Side-chain swaps in a nanobody against a bacterial metal-sulfur cluster assembly factor

A phenylalanine set among the glutamates of a helix marks this site on the target, a bacterial metal-sulfur cluster assembly factor. Around its ring lies a largely acidic surface of helices, loops and a short strand.

Target sequence: MTIEEKVFEALTNVIDPELGLPITDMGLVYDVKVNDKQAFIKVTLTTMGCPLAGAITEQAREAAEALDEIESASVELVWDPPWSVEMMSDEARMRLGML

Starting nanobody: EVQLVESGGGLVQPGGSLRLSCAASGFNIYFRNMYWVRQAPGKGLEWVSEIKQGGGSTKYADSVEGRFTISRDNAKNTLYLQMNSLRPEDTAVYYCAKDMLISSSGEIKFGSRGQGTLVTVSS

The two are predicted to dock like this:
Amino acid sequence: MTIEEKVFEALTNVIDPELGLPITDMGLVYDVKVNDKQAFIKVTLTTMGCPLAGAITEQAREAAEALDEIESASVELVWDPPWSVEMMSDEARMRLGML
Amino acid sequence: EVQLVESGGGLVQPGGSLRLSCAASGFNIYFRNMYWVRQAPGKGLEWVSEIKQGGGSTKYADSVEGRFTISRDNAKNTLYLQMNSLRPEDTAVYYCAKDMLISSSGEIKFGSRGQGTLVTVSS
């Protein structure tokens, strides 16, 4: 398992507080790169201007930095491509009644 | 830029095997649910198989279960579909897809897909 995969798995612990779902199951994690123990994480949100943006990005940074292999992490909010419901896991869609 | 490029299609006799490949670039396939879908001549899109993000599980349509295997090589960022015991009804253009939804009406919507690779099963 690569360092980038380990970071992604750690992000499964970051829960969207409104929906109670991991941000990974929501399809919000777009990219993870690691260079010299520095993680660079790209995340999106379901809507621009979400009041939870700061909480989610801070939790993502903290989750990545909890790994011994990671010295520091930065989390960038990105909007391209725009998030859409097909990015969610089937389980997440079922829990939200989206079939 | 996200790109998905399918390959490995061709003409094969009934009972034969093929392995399809999907080279992904612009994203890491470990982070996304990945899918195979197909479109038979003159028909709509049909979901074939799914491999979930992370170390995730696999699922198959009833029509292919036991004959097809979805897998991926994360180091090569490549998705595969091993197709065994092929039948004439498996004839279709096969697409790999990133991020997919099947609506309540049965319609398939993609975030991204490739251009497809043609599989023809005929004696």

That phenylalanine is target F8. The nanobody's first binding loop, CDR1, lies against it, while CDR2 reaches target T24 and D25, and CDR3 meets target E86, M87 and R93. Numbering runs sequentially along each chain and follows no antibody scheme. All structures and binding effects here come from computation, not experiment. Each design is made from the running best, initially the starting nanobody, and compared with it.

1. Q: What do G55N in CDR2 and L101H in CDR3 do together? A: They are predicted to boost binding, and both are carried forward. Binder position 55 only grazes target E9, before and after. Binder L101 rests against target E86 and R93, whereas the more polar histidine rests against R93 alone. These contacts do not explain the gain, and neither swap can take sole credit.

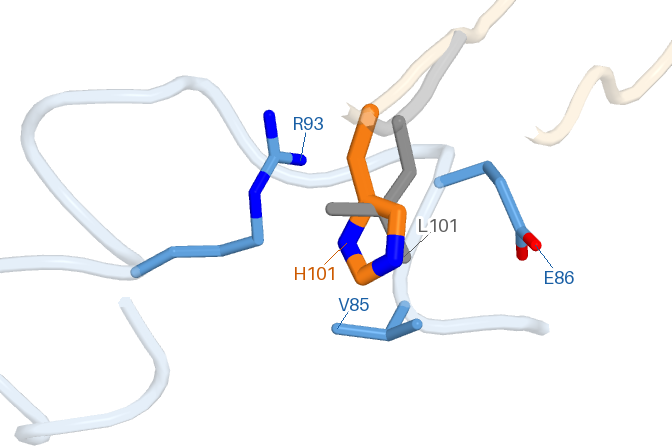
L101H near target V85, E86 and R93, with the old side chain gray, the new one orange and target residues blue. Here and below, any dashes link polar atoms that lie close in one sampled model; the description keeps to bonds found in a majority of the models.

2. Q: How does Y30F in CDR1 fare alongside Q53R in CDR2? A: The design underperforms badly in silico. Binder Y30 lies against target E5, F8 and E9 and hydrogen-bonds to E9. Binder Q53 touches target F8 and hydrogen-bonds to D25 and the T24 backbone. The variant cannot be placed reliably, so its contacts are unknown, but either swap could disturb these bonds.

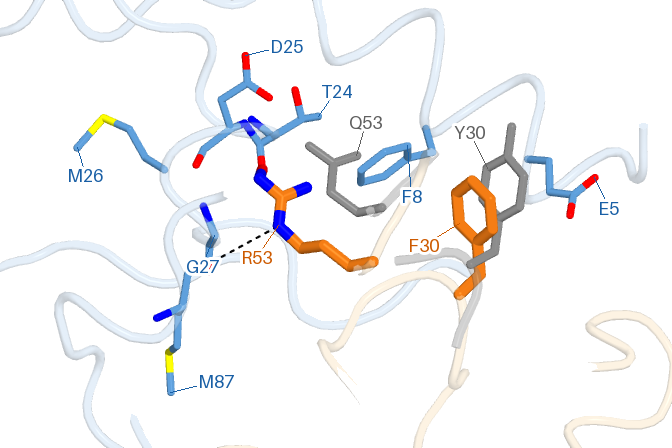
Q53R and Y30F, with target residues including E5, F8, T24 and D25.

3. Q: What follows from F31L in CDR1? A: Predicted binding diminishes sharply. Binder F31 nestles against target F8, D31 and V32, and no dependable arrangement emerges with leucine. Since leucine is also hydrophobic, the size and flat shape of the ring probably matter here.

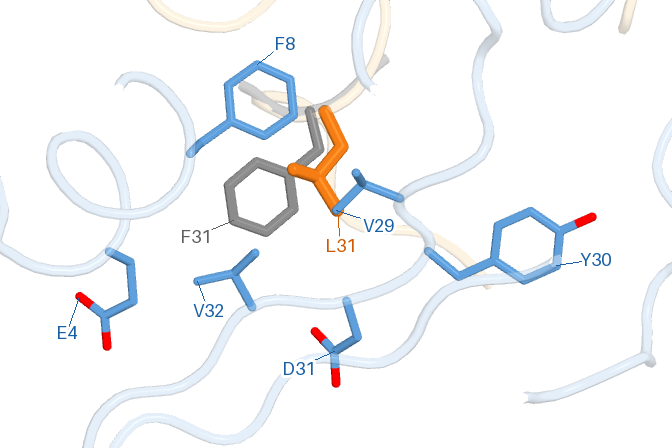
F31L beside target F8, D31 and V32.

4. Q: What is the effect of Y30R in CDR1? A: It is predicted to diminish binding greatly. Arginine might seem a natural partner for target E5 and E9, yet the modelled complex becomes uncertain. A flexible, positive side chain apparently cannot replace the tyrosine's fit against target F8 and its bond to E9.

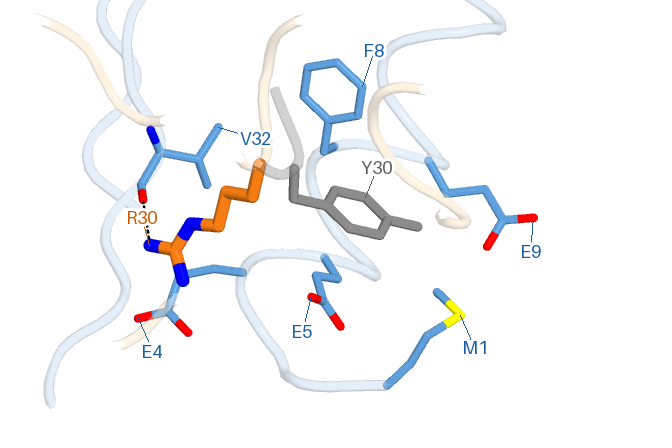
Y30R near target E4, E5, F8 and E9.

5. Q: How does K109T in CDR3 compare? A: Predicted binding is essentially unchanged, and the running best keeps its lysine. Binder K109 leans on target E86, while threonine hydrogen-bonds to that same glutamate. One modest interaction seems to stand in for another.

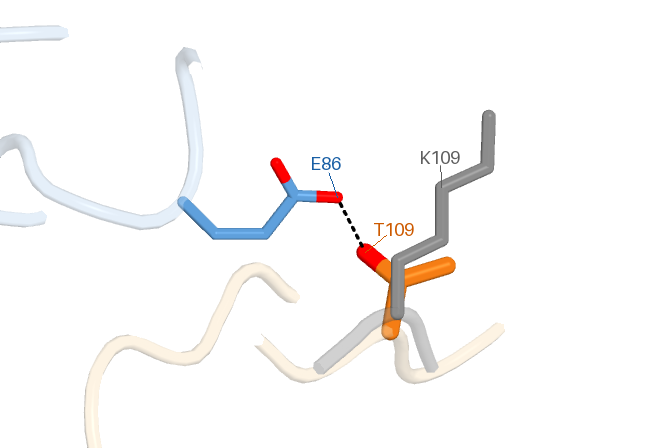
K109T next to target E86.

6. Q: What happens when Q53R in CDR2 joins K109E in CDR3? A: The pair falls far short of the running best in silico, with no trustworthy placement. Arginine may be too long to reproduce the glutamine's bonds to target T24 and D25, and the new glutamate could repel target E86. The two effects cannot be separated here.

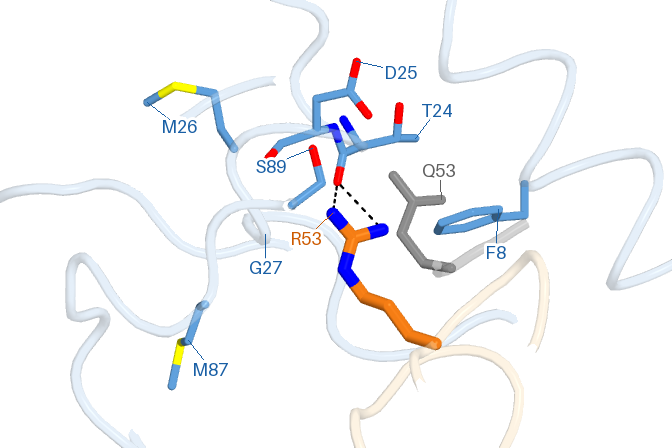
Q53R with target F8, T24, D25 and their neighbours.

7. Q: What does Q53L in CDR2 do? A: Leucine is predicted to diminish binding severely, and the nanobody's position is left unresolved. It is roughly the size of glutamine but has no amide to bond with target D25 or the T24 backbone. This single swap suggests that those polar contacts matter.

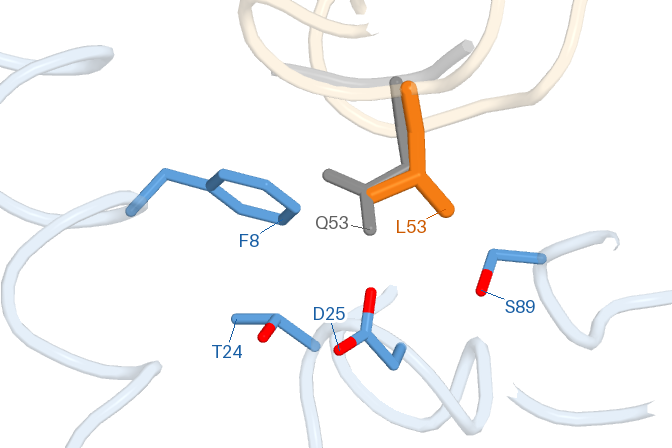
Q53L amid target F8, T24, D25 and S89.

8. Q: How do S103R and F110G, both in CDR3, affect the design? A: It underperforms by a wide margin in silico and has no reliable bound structure. Binder S103 makes no lasting target contact, and binder F110 only brushes target E86, so the contacts offer little explanation. Trading a large ring for glycine might loosen the loop, though the arginine could also be responsible.

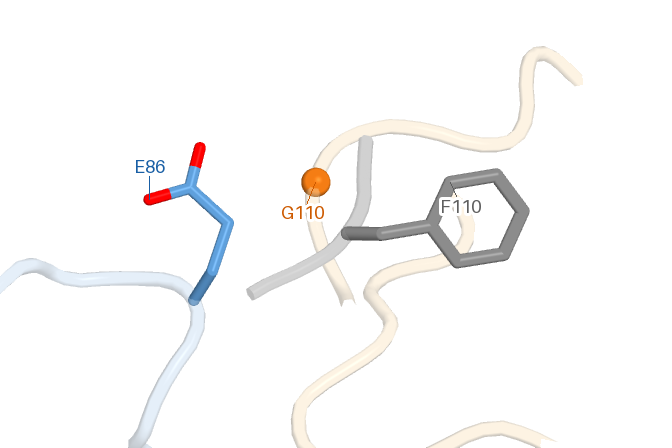
F110G beside target E86.

9. Q: What comes of Y30R in CDR1 with I102Y in CDR3? A: Modelled binding drops steeply, and the new contacts cannot be read with confidence. Binder I102 has no consistent partner on the target. Y30R, which gives up the tyrosine's fit on the target helix, already did poorly alone and could account for this result.

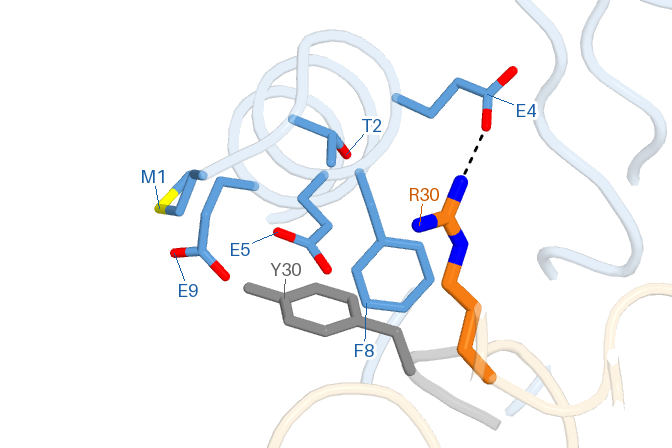
Y30R with target E5, F8, E9 and nearby residues.

10. Q: What about Y30F in CDR1 by itself? A: It strongly underperforms in silico, leaving the complex ill defined. Phenylalanine keeps the ring and removes only the hydroxyl, which points to the hydrogen bond with target E9. Taken with Y30R, this suggests that the position needs ring and hydroxyl together.

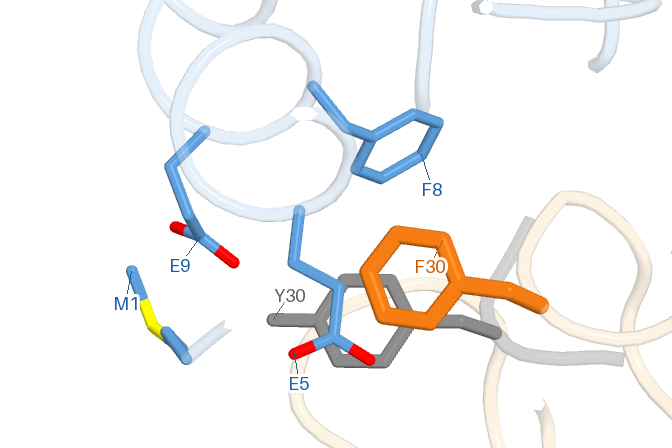
Y30F near target M1, E5, F8 and E9.

11. Q: Where does Y30F in CDR1 plus G54I in CDR2 land? A: It lands far below the running best in silico, without a credible binding geometry. The hydroxyl that bonds to target E9 is again missing. Binder G54 skims target F8 and E9, so a branched isoleucine might crowd the helix, but its share is unknown.

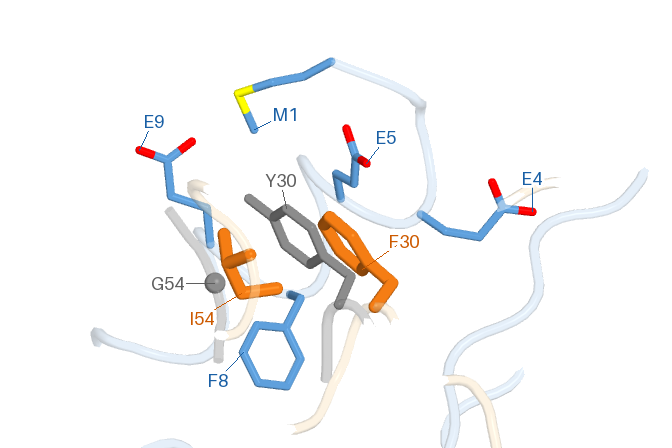
Y30F and G54I alongside target E5, F8 and E9.

12. Q: What results from F31K in CDR1 and S103K in CDR3? A: They are predicted to diminish binding markedly, and the variant's placement is doubtful. Although lysines complement the target's overall charge, F31K removes the ring that sits against target F8, D31 and V32. That is the likelier cause, as binder S103 has no steady contact to lose.

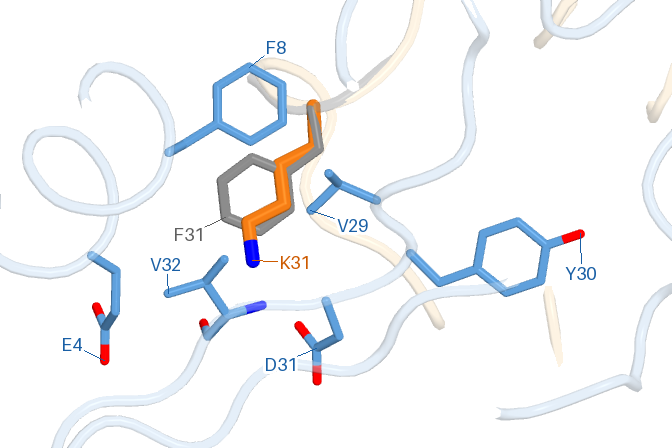
F31K, with the variant laid onto the earlier design's pose, near target F8, D31 and V32.

13. Q: How does the design respond to D99F in CDR3? A: It underperforms heavily in silico, with no clear bound arrangement. Binder D99 fits against target E86 and M87. Removing an acid beside a glutamate looks attractive, but the ring may be too bulky, or the aspartate may help shape its own loop.

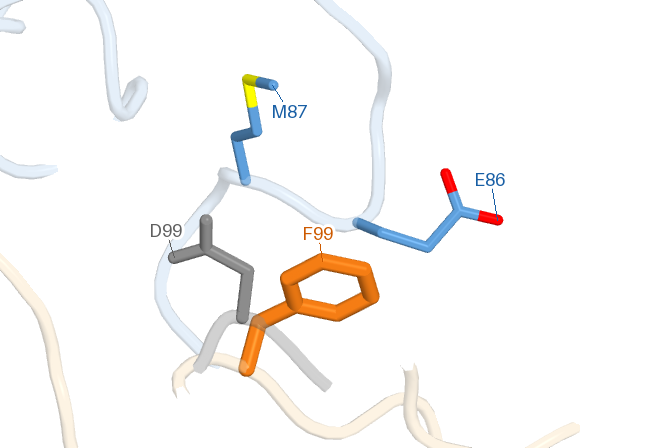
D99F next to target E86 and M87.

14. Q: What do Y30N in CDR1 and Q53S in CDR2 bring? A: A large loss of binding is predicted, and the interface is uncertain. Both new side chains can form hydrogen bonds, but both are shorter than those they replace. Asparagine may fall short of target E9, and serine of target T24 and D25, with less surface to lay against F8.

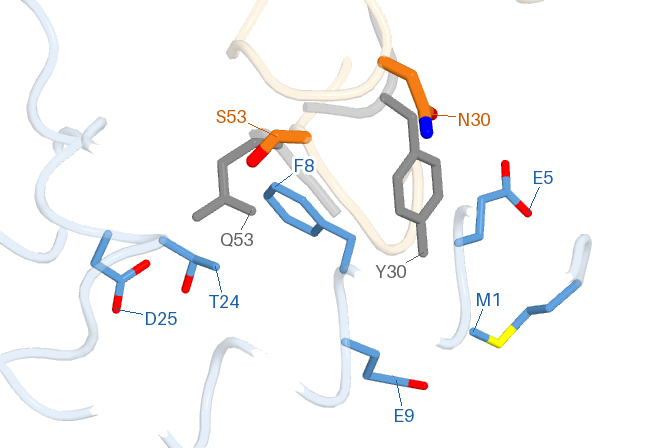
Y30N and Q53S with target E5, F8, E9, T24 and D25.

15. Q: How do G54K in CDR2 and S104V in CDR3 perform? A: Together they greatly underperform in silico and yield no convincing complex. Binder G54 lightly touches target F8 and E9, as binder S104 does target L99. Such slight contacts leave the loss unexplained, though CDR2 may need glycine's small size or flexibility.

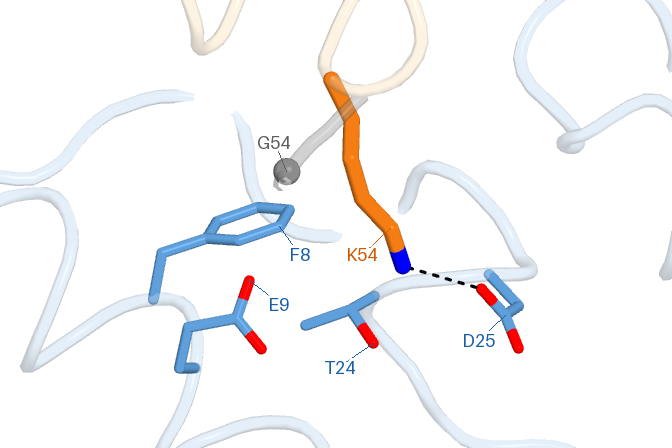
G54K near target F8, E9, T24 and D25.

16. Q: What changes with R32M in CDR1 and K109R in CDR3? A: Binding is expected to diminish drastically, and the nanobody's orientation is unsettled. Binder R32 lies against target G27 and hydrogen-bonds to the backbone of G27 and V29. Methionine's side chain cannot donate such bonds, making it a likelier cause than the conservative K109R beside target E86, although neither is tested alone.

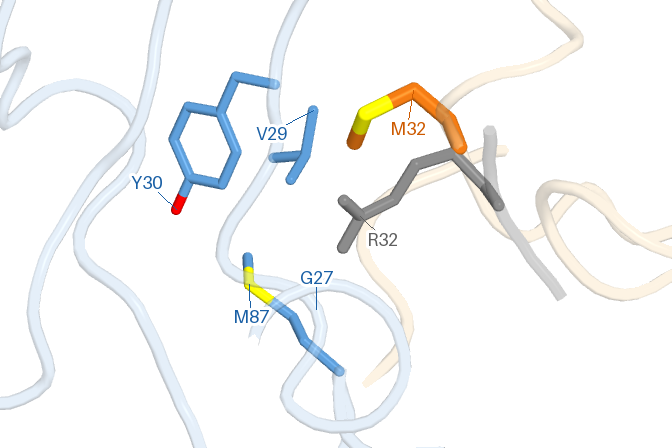
R32M beside target G27, V29, Y30 and M87.

17. Q: What happens with N33M in CDR1? A: This design far outperforms the running best in silico and takes its place. Binder N33 only skirts target M87, M88 and S89, whereas methionine settles against S89. Its longer, flexible, nonpolar side chain plausibly fills space that asparagine leaves open.

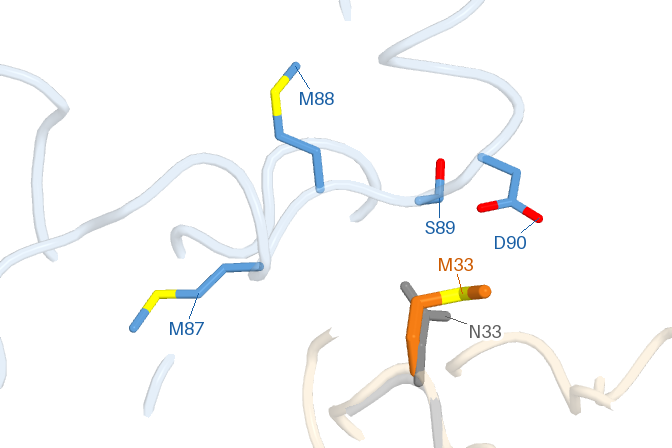
N33M with target M87, M88, S89 and D90.

18. Q: How does F31Y in CDR1 fare? A: It is predicted to diminish binding sharply and is not kept. The ring still meets target F8, D31 and V32, but binder Y30 loses its packing against target E9, and binder Q53 loses its hydrogen bond to target D25. Making room for the added hydroxyl may shift these neighbours out of position.

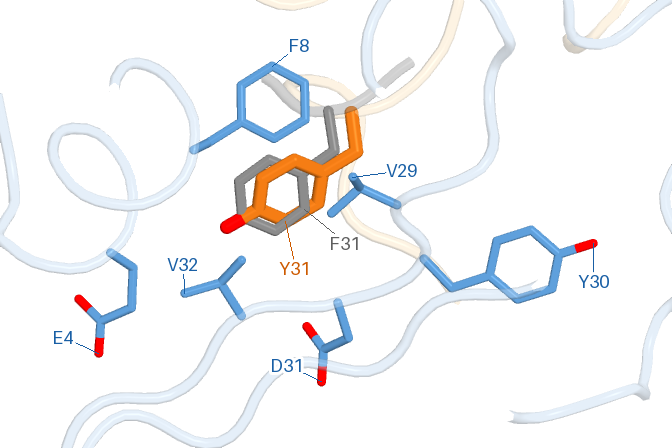
F31Y near target F8, D31 and V32.

The best overall is design 17, which carries N33M, G55N and L101H and far outperforms the starting nanobody in silico. Its modelled interface is moderately confident.

Final nanobody: EVQLVESGGGLVQPGGSLRLSCAASGFNIYFRMMYWVRQAPGKGLEWVSEIKQGNGSTKYADSVEGRFTISRDNAKNTLYLQMNSLRPEDTAVYYCAKDMHISSSGEIKFGSRGQGTLVTVSS

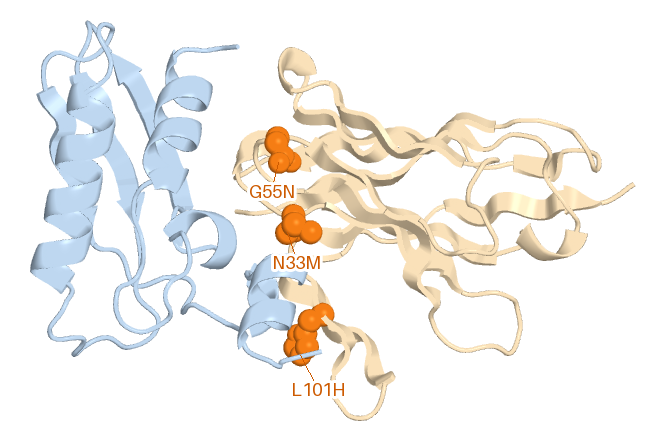
The whole final complex, with the target pale blue, the binder pale orange and the side chains that differ from the start as orange spheres.

The predictions favor a closely fitted cluster around target F8. Binder position 30 wants tyrosine, with its ring on the helix and a hydrogen bond to target E9. Binder position 31 wants phenylalanine against target F8, D31 and V32, and position 53 wants glutamine to bond with target T24 and D25. Nearby, they favor methionine at binder position 33 against target S89, the one swap shown to boost predicted binding by itself. Binder R32, which bonds to the target backbone, and the compact G54 also seem worth keeping, though that evidence comes from paired swaps.

In CDR3, the favored design keeps the small D99 against target E86 and M87, while binder M100 uses its backbone to bond with target E86 and R93. Binder H101, favored as a pair with N55, touches both of those residues in the final model, and position 109 accepts lysine or threonine. In CDR2, binder K52 forms salt bridges with target D25 and E91, and binder E50 sits near the like-charged target D90, but no design tests either.

The predictions argue against altering the rings at binder positions 30 and 31 by even a hydroxyl, making position 53 nonpolar, or placing a bulky ring at 99. They also give no support to adding positive charge simply because the target is acidic. Shape and well-placed hydrogen bonds appear to count for more.